Student: The target is a sensor histidine kinase from Gammaproteobacteria.

Target sequence: EEMRPVDLIAIIETIADDARDVGGTVGVDAPRSIVVHGRHLALKRALTNVVQNAVKYGGVADIRIRAEHGRARVCIADDGPGIPEDK

Starting minibinder: MKIIIIFDRETGDVDIDPEIPLSNDPKVIEDIIELIEALIELVEIVMGGDPEKKRRLLKALEKRLKEVEKLAQ

In silico complex, binder last:
Amino acid sequence: EEMRPVDLIAIIETIADDARDVGGTVGVDAPRSIVVHGRHLALKRALTNVVQNAVKYGGVADIRIRAEHGRARVCIADDGPGIPEDK
Amino acid sequence: MKIIIIFDRETGDVDIDPEIPLSNDPKVIEDIIELIEALIELVEIVMGGDPEKKRRLLKALEKRLKEVEKLAQ
Repeated sequence: EEMRPVDLIAIIETIADDARDVGGTVGVDAPRSIVVHGRHLALKRALTNVVQNAVKYGGVADIRIRAEHGRARVCIADDGPGIPEDK
Repeated sequence: MKIIIIFDRETGDVDIDPEIPLSNDPKVIEDIIELIEALIELVEIVMGGDPEKKRRLLKALEKRLKEVEKLAQ
């Protein structure tokens, strides 16, 4: 109803596809499925907002997701540190 | 920039650890402000579980937002 099992990976992959459709570069490195307790629409809305802002900031987002002892760890990184564009 | 979001799979608790570089470029500062605002919204609408932990995390994010907003003026 409000809190239920949702597949975090399915949500992230939908968000990545949507970002690519509007020209973003998004890489996802994730297992097949990670289930978290949450609200599907809230998770999708909030994570969409975060990912879209990360892509806007860096032009590229690398999303890495791992399961860790009852937790899901989502790392969203700009692929820019250390190497300037065209320099 | 690197943002780590940790979801407790059973309770819905959230931890956020943003590594946001400092910049004096107004365009970069504006994008950082929008990103921190998105993280605050994520905690507000997604995080269940421990309400004291939620309040502490929101306070830390709001403090970080104010710090970055000073750079924008």

Tutor: Every structure and binding effect here is a computational prediction, not a measurement.

Student: What verdict would you give Lys2→Arg in the binder?

Tutor: Favourable; predicted binding goes up. On the binder's first strand, lysine touches target Cys75 but sits near the similarly charged target Arg73. Arginine keeps Cys75, reaches target Ala77 and avoids that close approach, which may ease repulsion. Binder Ile45 also gains a backbone hydrogen bond to target Arg39. This becomes the template, the best design so far, on which further substitutions are made.

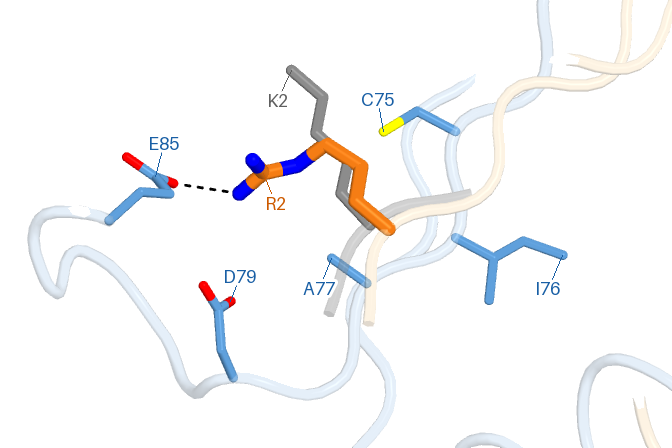
Lys2→Arg near target Cys75 and Ala77, with the old side chain gray, the new one orange and target residues blue. These views use one predicted model apiece and draw its polar contacts as dashes; a bond that most other predictions lack is treated as absent in the text.

Student: Consider Ile4→Phe, Ile5→Val and Val46→Phe. Do they raise, lower or preserve binding?

Tutor: They lower predicted binding sharply. On the strand, Phe4 adds target Cys75 and Val5 keeps the backbone bond to target Val74. In the binder's first helix, Val46 rests against target Ala42 and Leu43, whereas phenylalanine only grazes target His37 and Arg39. That lost packing may matter, but this trial cannot apportion blame.

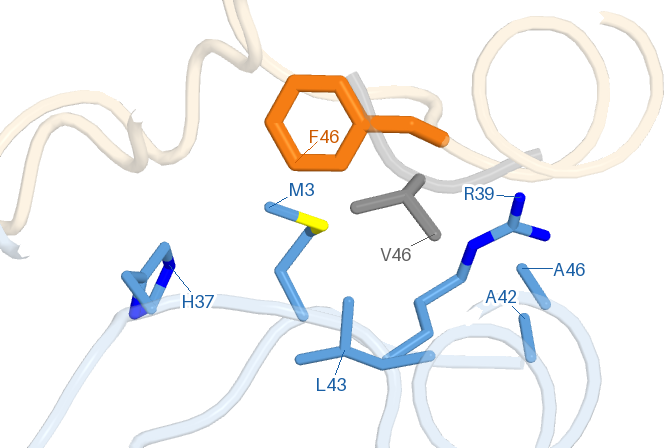
Val46→Phe near target His37, Arg39, Ala42 and Leu43.

Student: Would Leu35→Val, Leu42→Ile and Ile45→Leu be a gain or a loss?

Tutor: A predicted loss. Along the binder's helix, Val35 still meets target Asn53, Ile42 adds target Leu43 and Leu47, and Leu45 trades the backbone bond to target Arg39 for packing. Binder Arg9 also loses its backbone bond to target His37. The extra packing may not repay those hydrogen bonds.

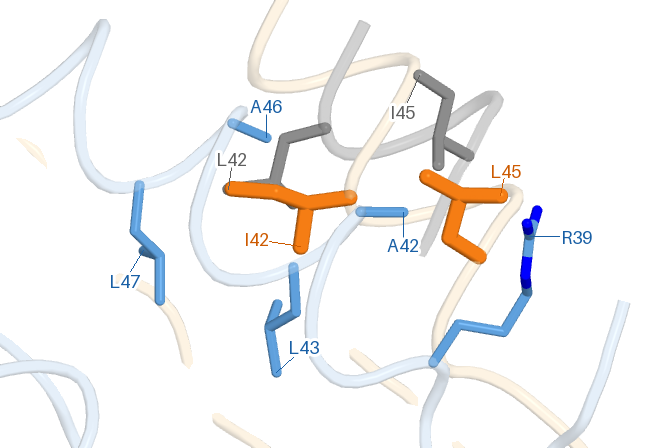
Ile45→Leu and Leu42→Ile near target Arg39, Ala42, Leu43 and Leu47.

Student: Is the Leu35→Gln variant a stronger binder than the template?

Tutor: No, it is predicted to be about equivalent, so the template stays. Leucine lies against target Asn53; glutamine adds hydrogen bonds to it and to the backbone of target Val50. Binder Met1 loses packing, however, perhaps cancelling any benefit.

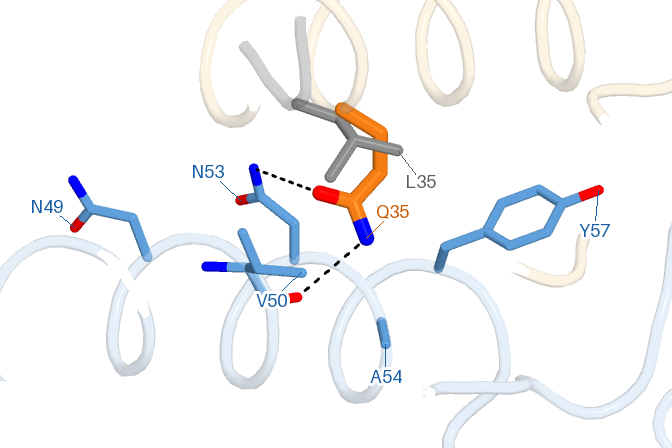
Leu35→Gln near target Val50 and Asn53.

Student: Does Ile32→Gln make this a weaker binder?

Tutor: No, computed binding is essentially unchanged. Both side chains reach from the helix to target Tyr57, and glutamine adds a hydrogen bond to it without evident advantage. Ile32 stays.

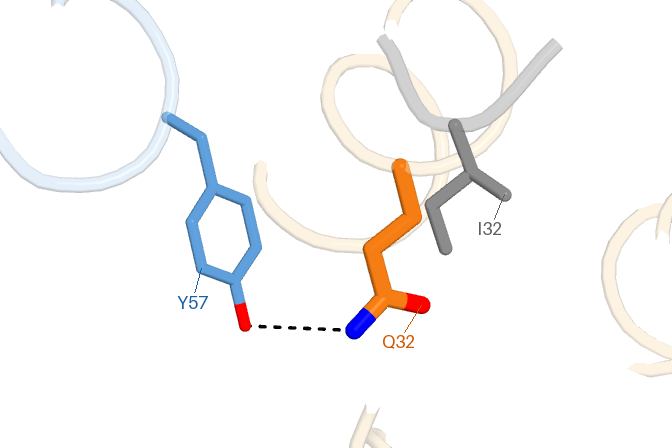
Ile32→Gln beside target Tyr57.

Student: What is your verdict on Ile4→Trp?

Tutor: Neutral; predicted binding is flat. Tryptophan keeps isoleucine's contact with target Arg73 and extends to target Cys75. This strand position seems to tolerate bulk without rewarding it, and Ile4 stays.

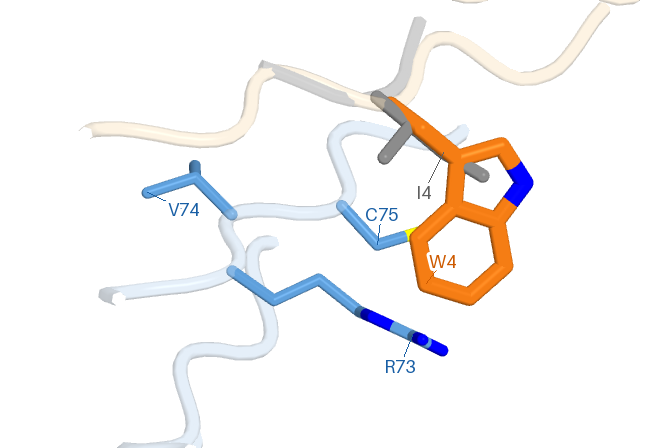
Ile4→Trp near target Arg73 and Cys75.

Student: Consider Arg9→Met. Does it raise, lower or preserve binding?

Tutor: It lowers it, by the prediction. In the loop after the strand, methionine retains the packing around target Ile34 and Val36 but loses arginine's hydrogen bond to the backbone of target Val35. The site may prefer a polar side chain.

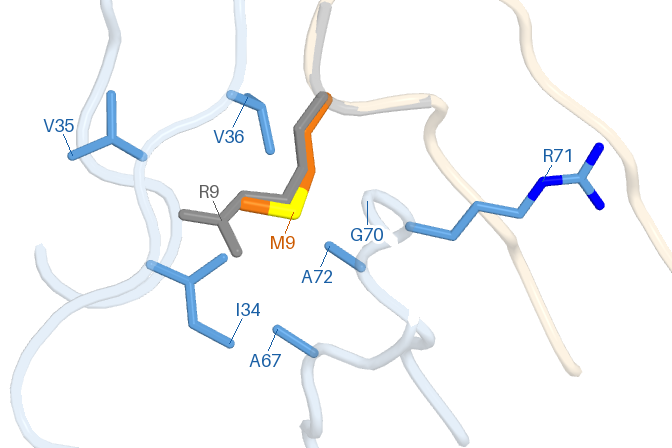
Arg9→Met near target Ile34, Val35 and Val36.

Student: Would Ile5→Thr, Asp31→Glu and Ile45→Val be a gain or a loss?

Tutor: A large predicted loss. Binder positions 5 and 45 keep their contacts, although threonine makes the strand more polar. Asp31 has a salt bridge with target Lys56; the longer glutamate loses it and approaches the negative target Asp78. Repulsion is a plausible contributor, though it is not isolated.

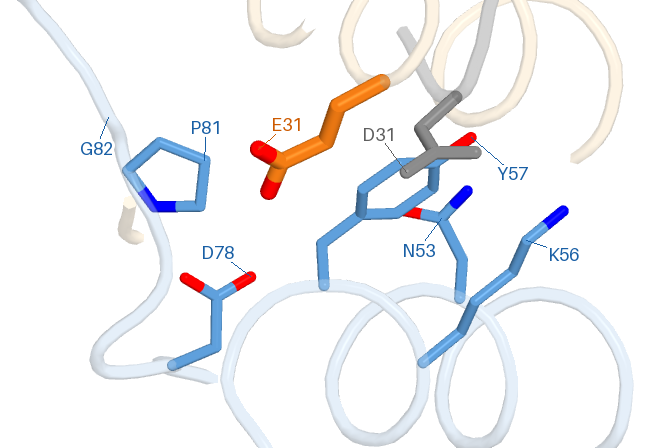
Asp31→Glu near target Lys56, Tyr57 and Asp78.

Student: Is the variant with only Val46→Phe stronger than the template?

Tutor: No, it is modelled as weaker. The ring keeps target Leu43 but exchanges target Ala42 for His37 and Gly38. I infer that compact valine fits better against the target's helix.

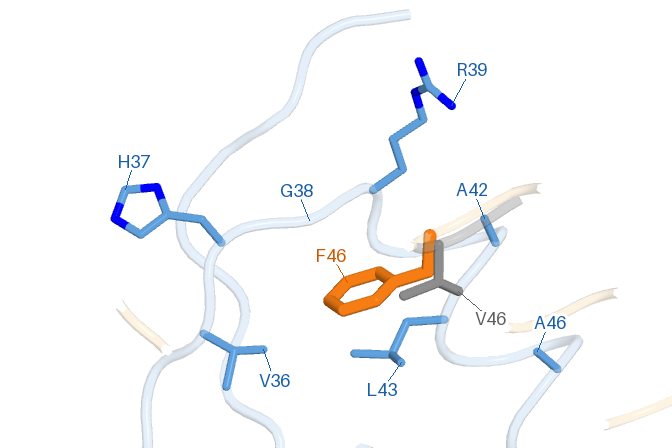
Val46→Phe near target His37, Gly38, Ala42 and Leu43.

Student: Does Leu42→Ile alone weaken binding?

Tutor: Yes, predicted binding is weaker. Isoleucine keeps target Ala46 and adds target Leu47, yet binder Arg9 again loses its backbone bond to target His37. Branching close to the backbone may alter how the binder sits.

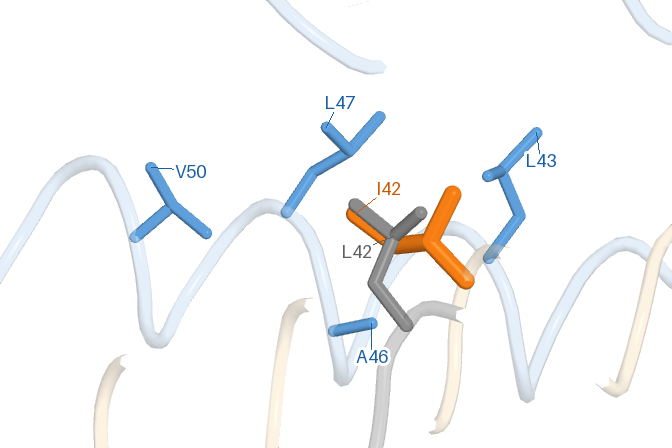
Leu42→Ile near target Ala46 and Leu47.

Student: How would you judge Phe7→Glu, Glu34→Asn and Leu35→Asn?

Tutor: Very unfavourable; predicted binding falls steeply. Phe7 reaches from the strand into target Leu8, Leu43 and Val74. Glutamate gives up those contacts and brings charge to a hydrophobic area. On the helix, Asn34 loses the salt bridge to target Lys56, while both new asparagine residues hydrogen-bond with target Asn53. Either loss could contribute.

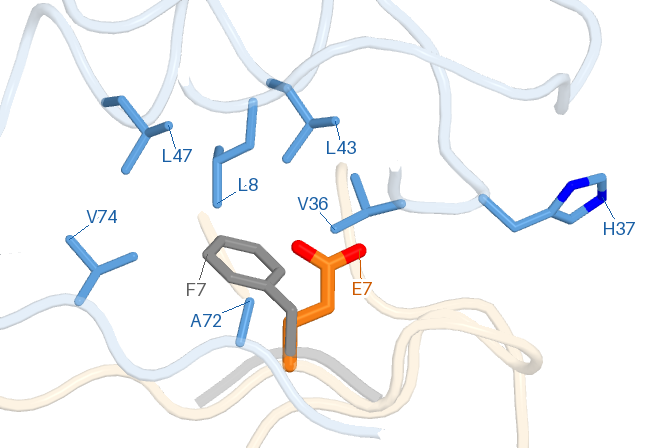
Phe7→Glu near target Leu8, Leu43 and Val74.

Student: Take Ala38→Pro. Does binding rise, fall or hold?

Tutor: It is predicted to fall a long way. Alanine sits against target Asn49 and Val50; proline keeps only Asn49, and binder Met1 loses packing. Lacking a backbone amide hydrogen, proline probably distorts the binder's helix.

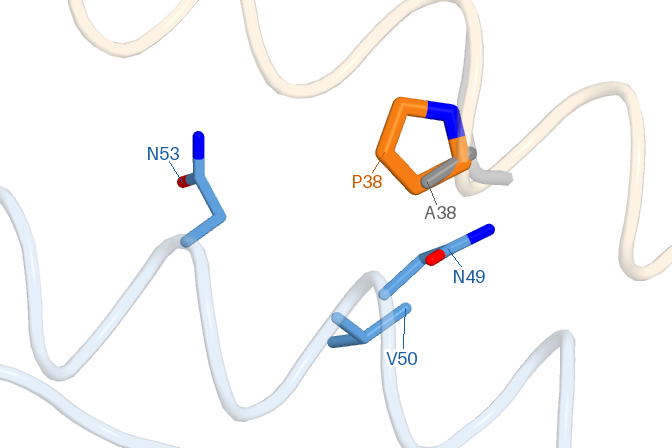
Ala38→Pro near target Asn49 and Val50.

Student: Would Glu34→Tyr be a gain or a loss?

Tutor: A large computed loss. Glutamate forms a salt bridge from the helix to target Lys56, while tyrosine finds no lasting partner. As a lone substitution, it suggests that this charge pair matters.

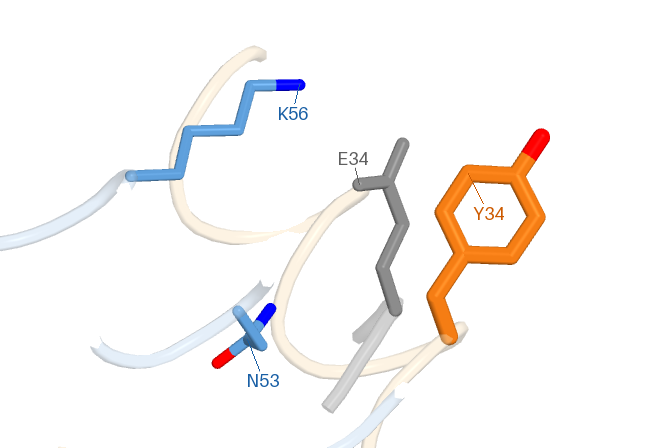
Glu34→Tyr near target Asn53 and Lys56.

Student: Is the variant with Ile5→Leu, Glu10→Pro and Ala38→Gly stronger than the template?

Tutor: No, it is expected to be weaker. Leu5 keeps the backbone bond to target Val74, and binder loop position 10 hardly meets the target either way. Gly38 only brushes target Asn49 and Val50, where alanine packs. Losing that methyl group may loosen both contact and helix, but the effects cannot be separated.

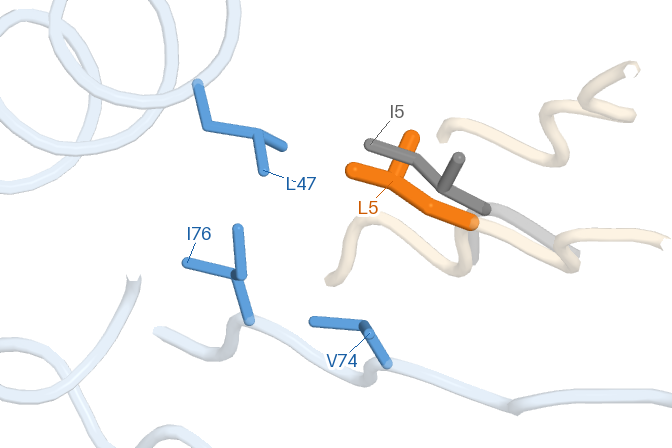
Ile5→Leu near target Leu47, Val74 and Ile76.

Student: Does Arg9→Glu make the binder weaker?

Tutor: No, predicted binding is about the same. Glutamate keeps the backbone bonds to target His37 and Gly70. Like methionine, it loses the bond to target Val35, so that loss alone cannot explain methionine's result. Polarity may matter more than the sign of the charge. Arg9 stays.

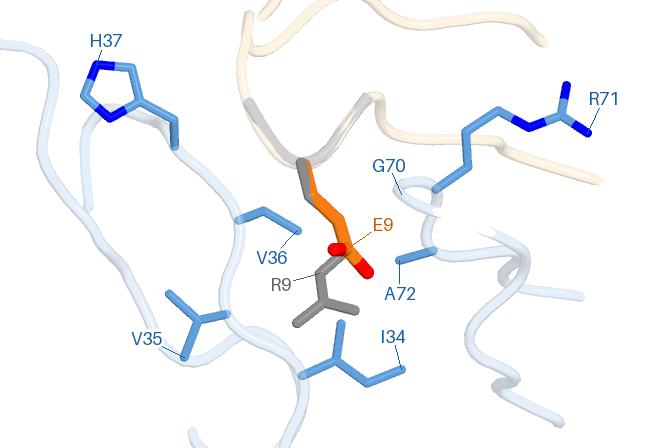
Arg9→Glu near target Val35, His37 and Gly70.

Student: What verdict does Ile6→Leu get?

Tutor: Unfavourable; modelled binding goes down. This strand side chain shifts from target Arg71 to Arg73, and binder Met1 loses target Ala54. These small changes do not clearly explain the result.

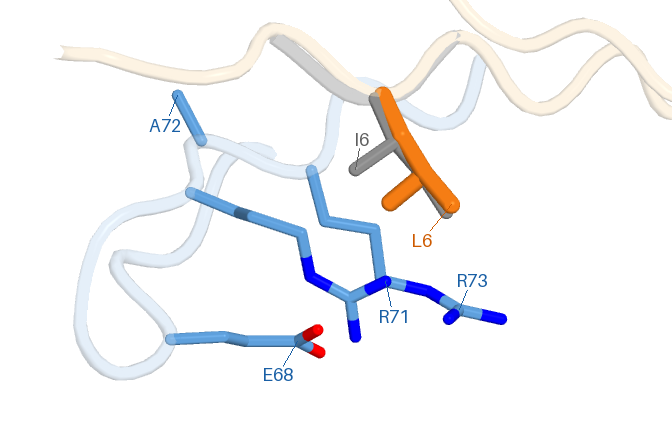
Ile6→Leu near target Arg71 and Arg73.

Student: Consider Ile6→Leu, Ile32→Gln and Ile45→Glu. Do they raise, lower or preserve binding?

Tutor: They lower predicted binding. Leu6 touches target Arg71 and Arg73, and Gln32 keeps target Tyr57. Glu45 leaves target Arg39 and Ala42 for a salt bridge with target Arg45, but binder Glu41 loses its own bridge to that residue. The new pair seems merely to replace an existing one.

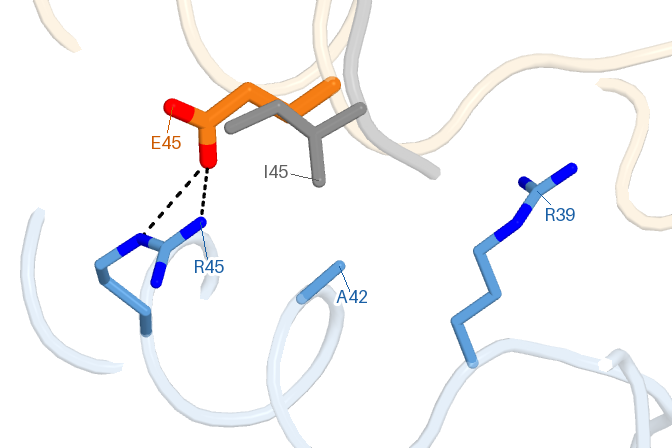
Ile45→Glu near target Arg39, Ala42 and Arg45.

Student: Would Met1→Arg, Leu39→Met and Glu41→Leu be a gain or a loss?

Tutor: A large loss in the prediction. At the binder's tip, Arg1 gains a salt bridge with target Asp78. On the helix, however, Met39 loses target Val50, and Leu41 gives up the salt bridge to target Arg45 and the hydrogen bond to target Asn49. These losses plausibly outweigh the new bridge.

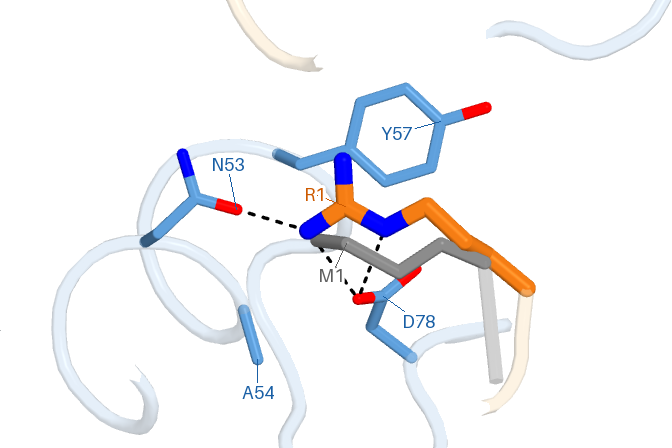
Met1→Arg near target Asn53, Tyr57 and Asp78.

Student: Is the variant with Ile6→Leu, Asp31→Leu and Gly48→Glu stronger than the template?

Tutor: Yes, it is predicted to be stronger, and all three carry forward. Leu6 shifts from target Arg71 to Arg73. Leu31 gives up a salt bridge but still lies against target Lys56 and Tyr57, whose carbon chain and ring can suit leucine. In a binder loop, Gly48 has no stable contact, whereas Glu48 forms a salt bridge with target Arg39, although binder Ile45 loses its backbone bond there. Since Ile6→Leu alone is unfavourable, the gain probably comes from one or both of its companions.

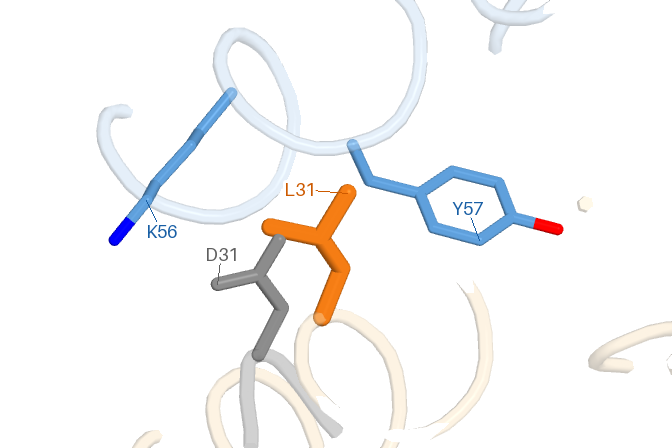
Asp31→Leu beside target Lys56 and Tyr57.

Student: Which design is best overall?

Tutor: That one, carrying Lys2→Arg, Ile6→Leu, Asp31→Leu and Gly48→Glu. It is predicted to bind far better than the start, with a confidently modelled interface.

Final sequence: MRIIILFDRETGDVDIDPEIPLSNDPKVIELIIELIEALIELVEIVMEGDPEKKRRLLKALEKRLKEVEKLAQ

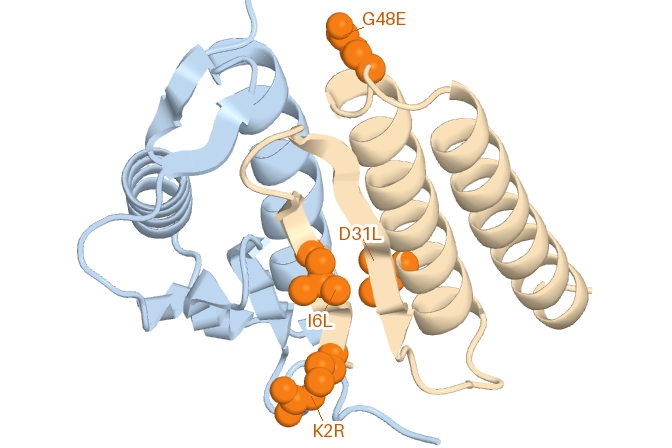
The final complex, with the target pale blue, the binder pale orange and side chains that differ from the start as orange spheres.

Student: So what does this target want from a binder?

Tutor: The predictions favour a strand paired with the target's sheet through the backbones of binder Ile3, Ile5 and Phe7, with Phe7's ring among target Leu8, Leu43, Leu47 and Val74. They prefer arginine to lysine at binder position 2, and either arginine or glutamate to methionine at 9.

Along the binder's helix, they favour small Ala38, leucine at 42 and compact Val46. Binder Glu34, Glu41 and Glu48 pair with target Lys56, Arg45 and Arg39 respectively, though only Glu34 is tested alone. Leucine appears acceptable at binder position 31, glutamine at 32 or 35, and tryptophan at 4.

They argue against proline at binder position 38, phenylalanine at 46, isoleucine at 42 and tyrosine in place of Glu34. Less directly, they disfavour charge at position 7 and an acid near target Asp78. Added contacts alone often bring no predicted gain, so check what each substitution displaces.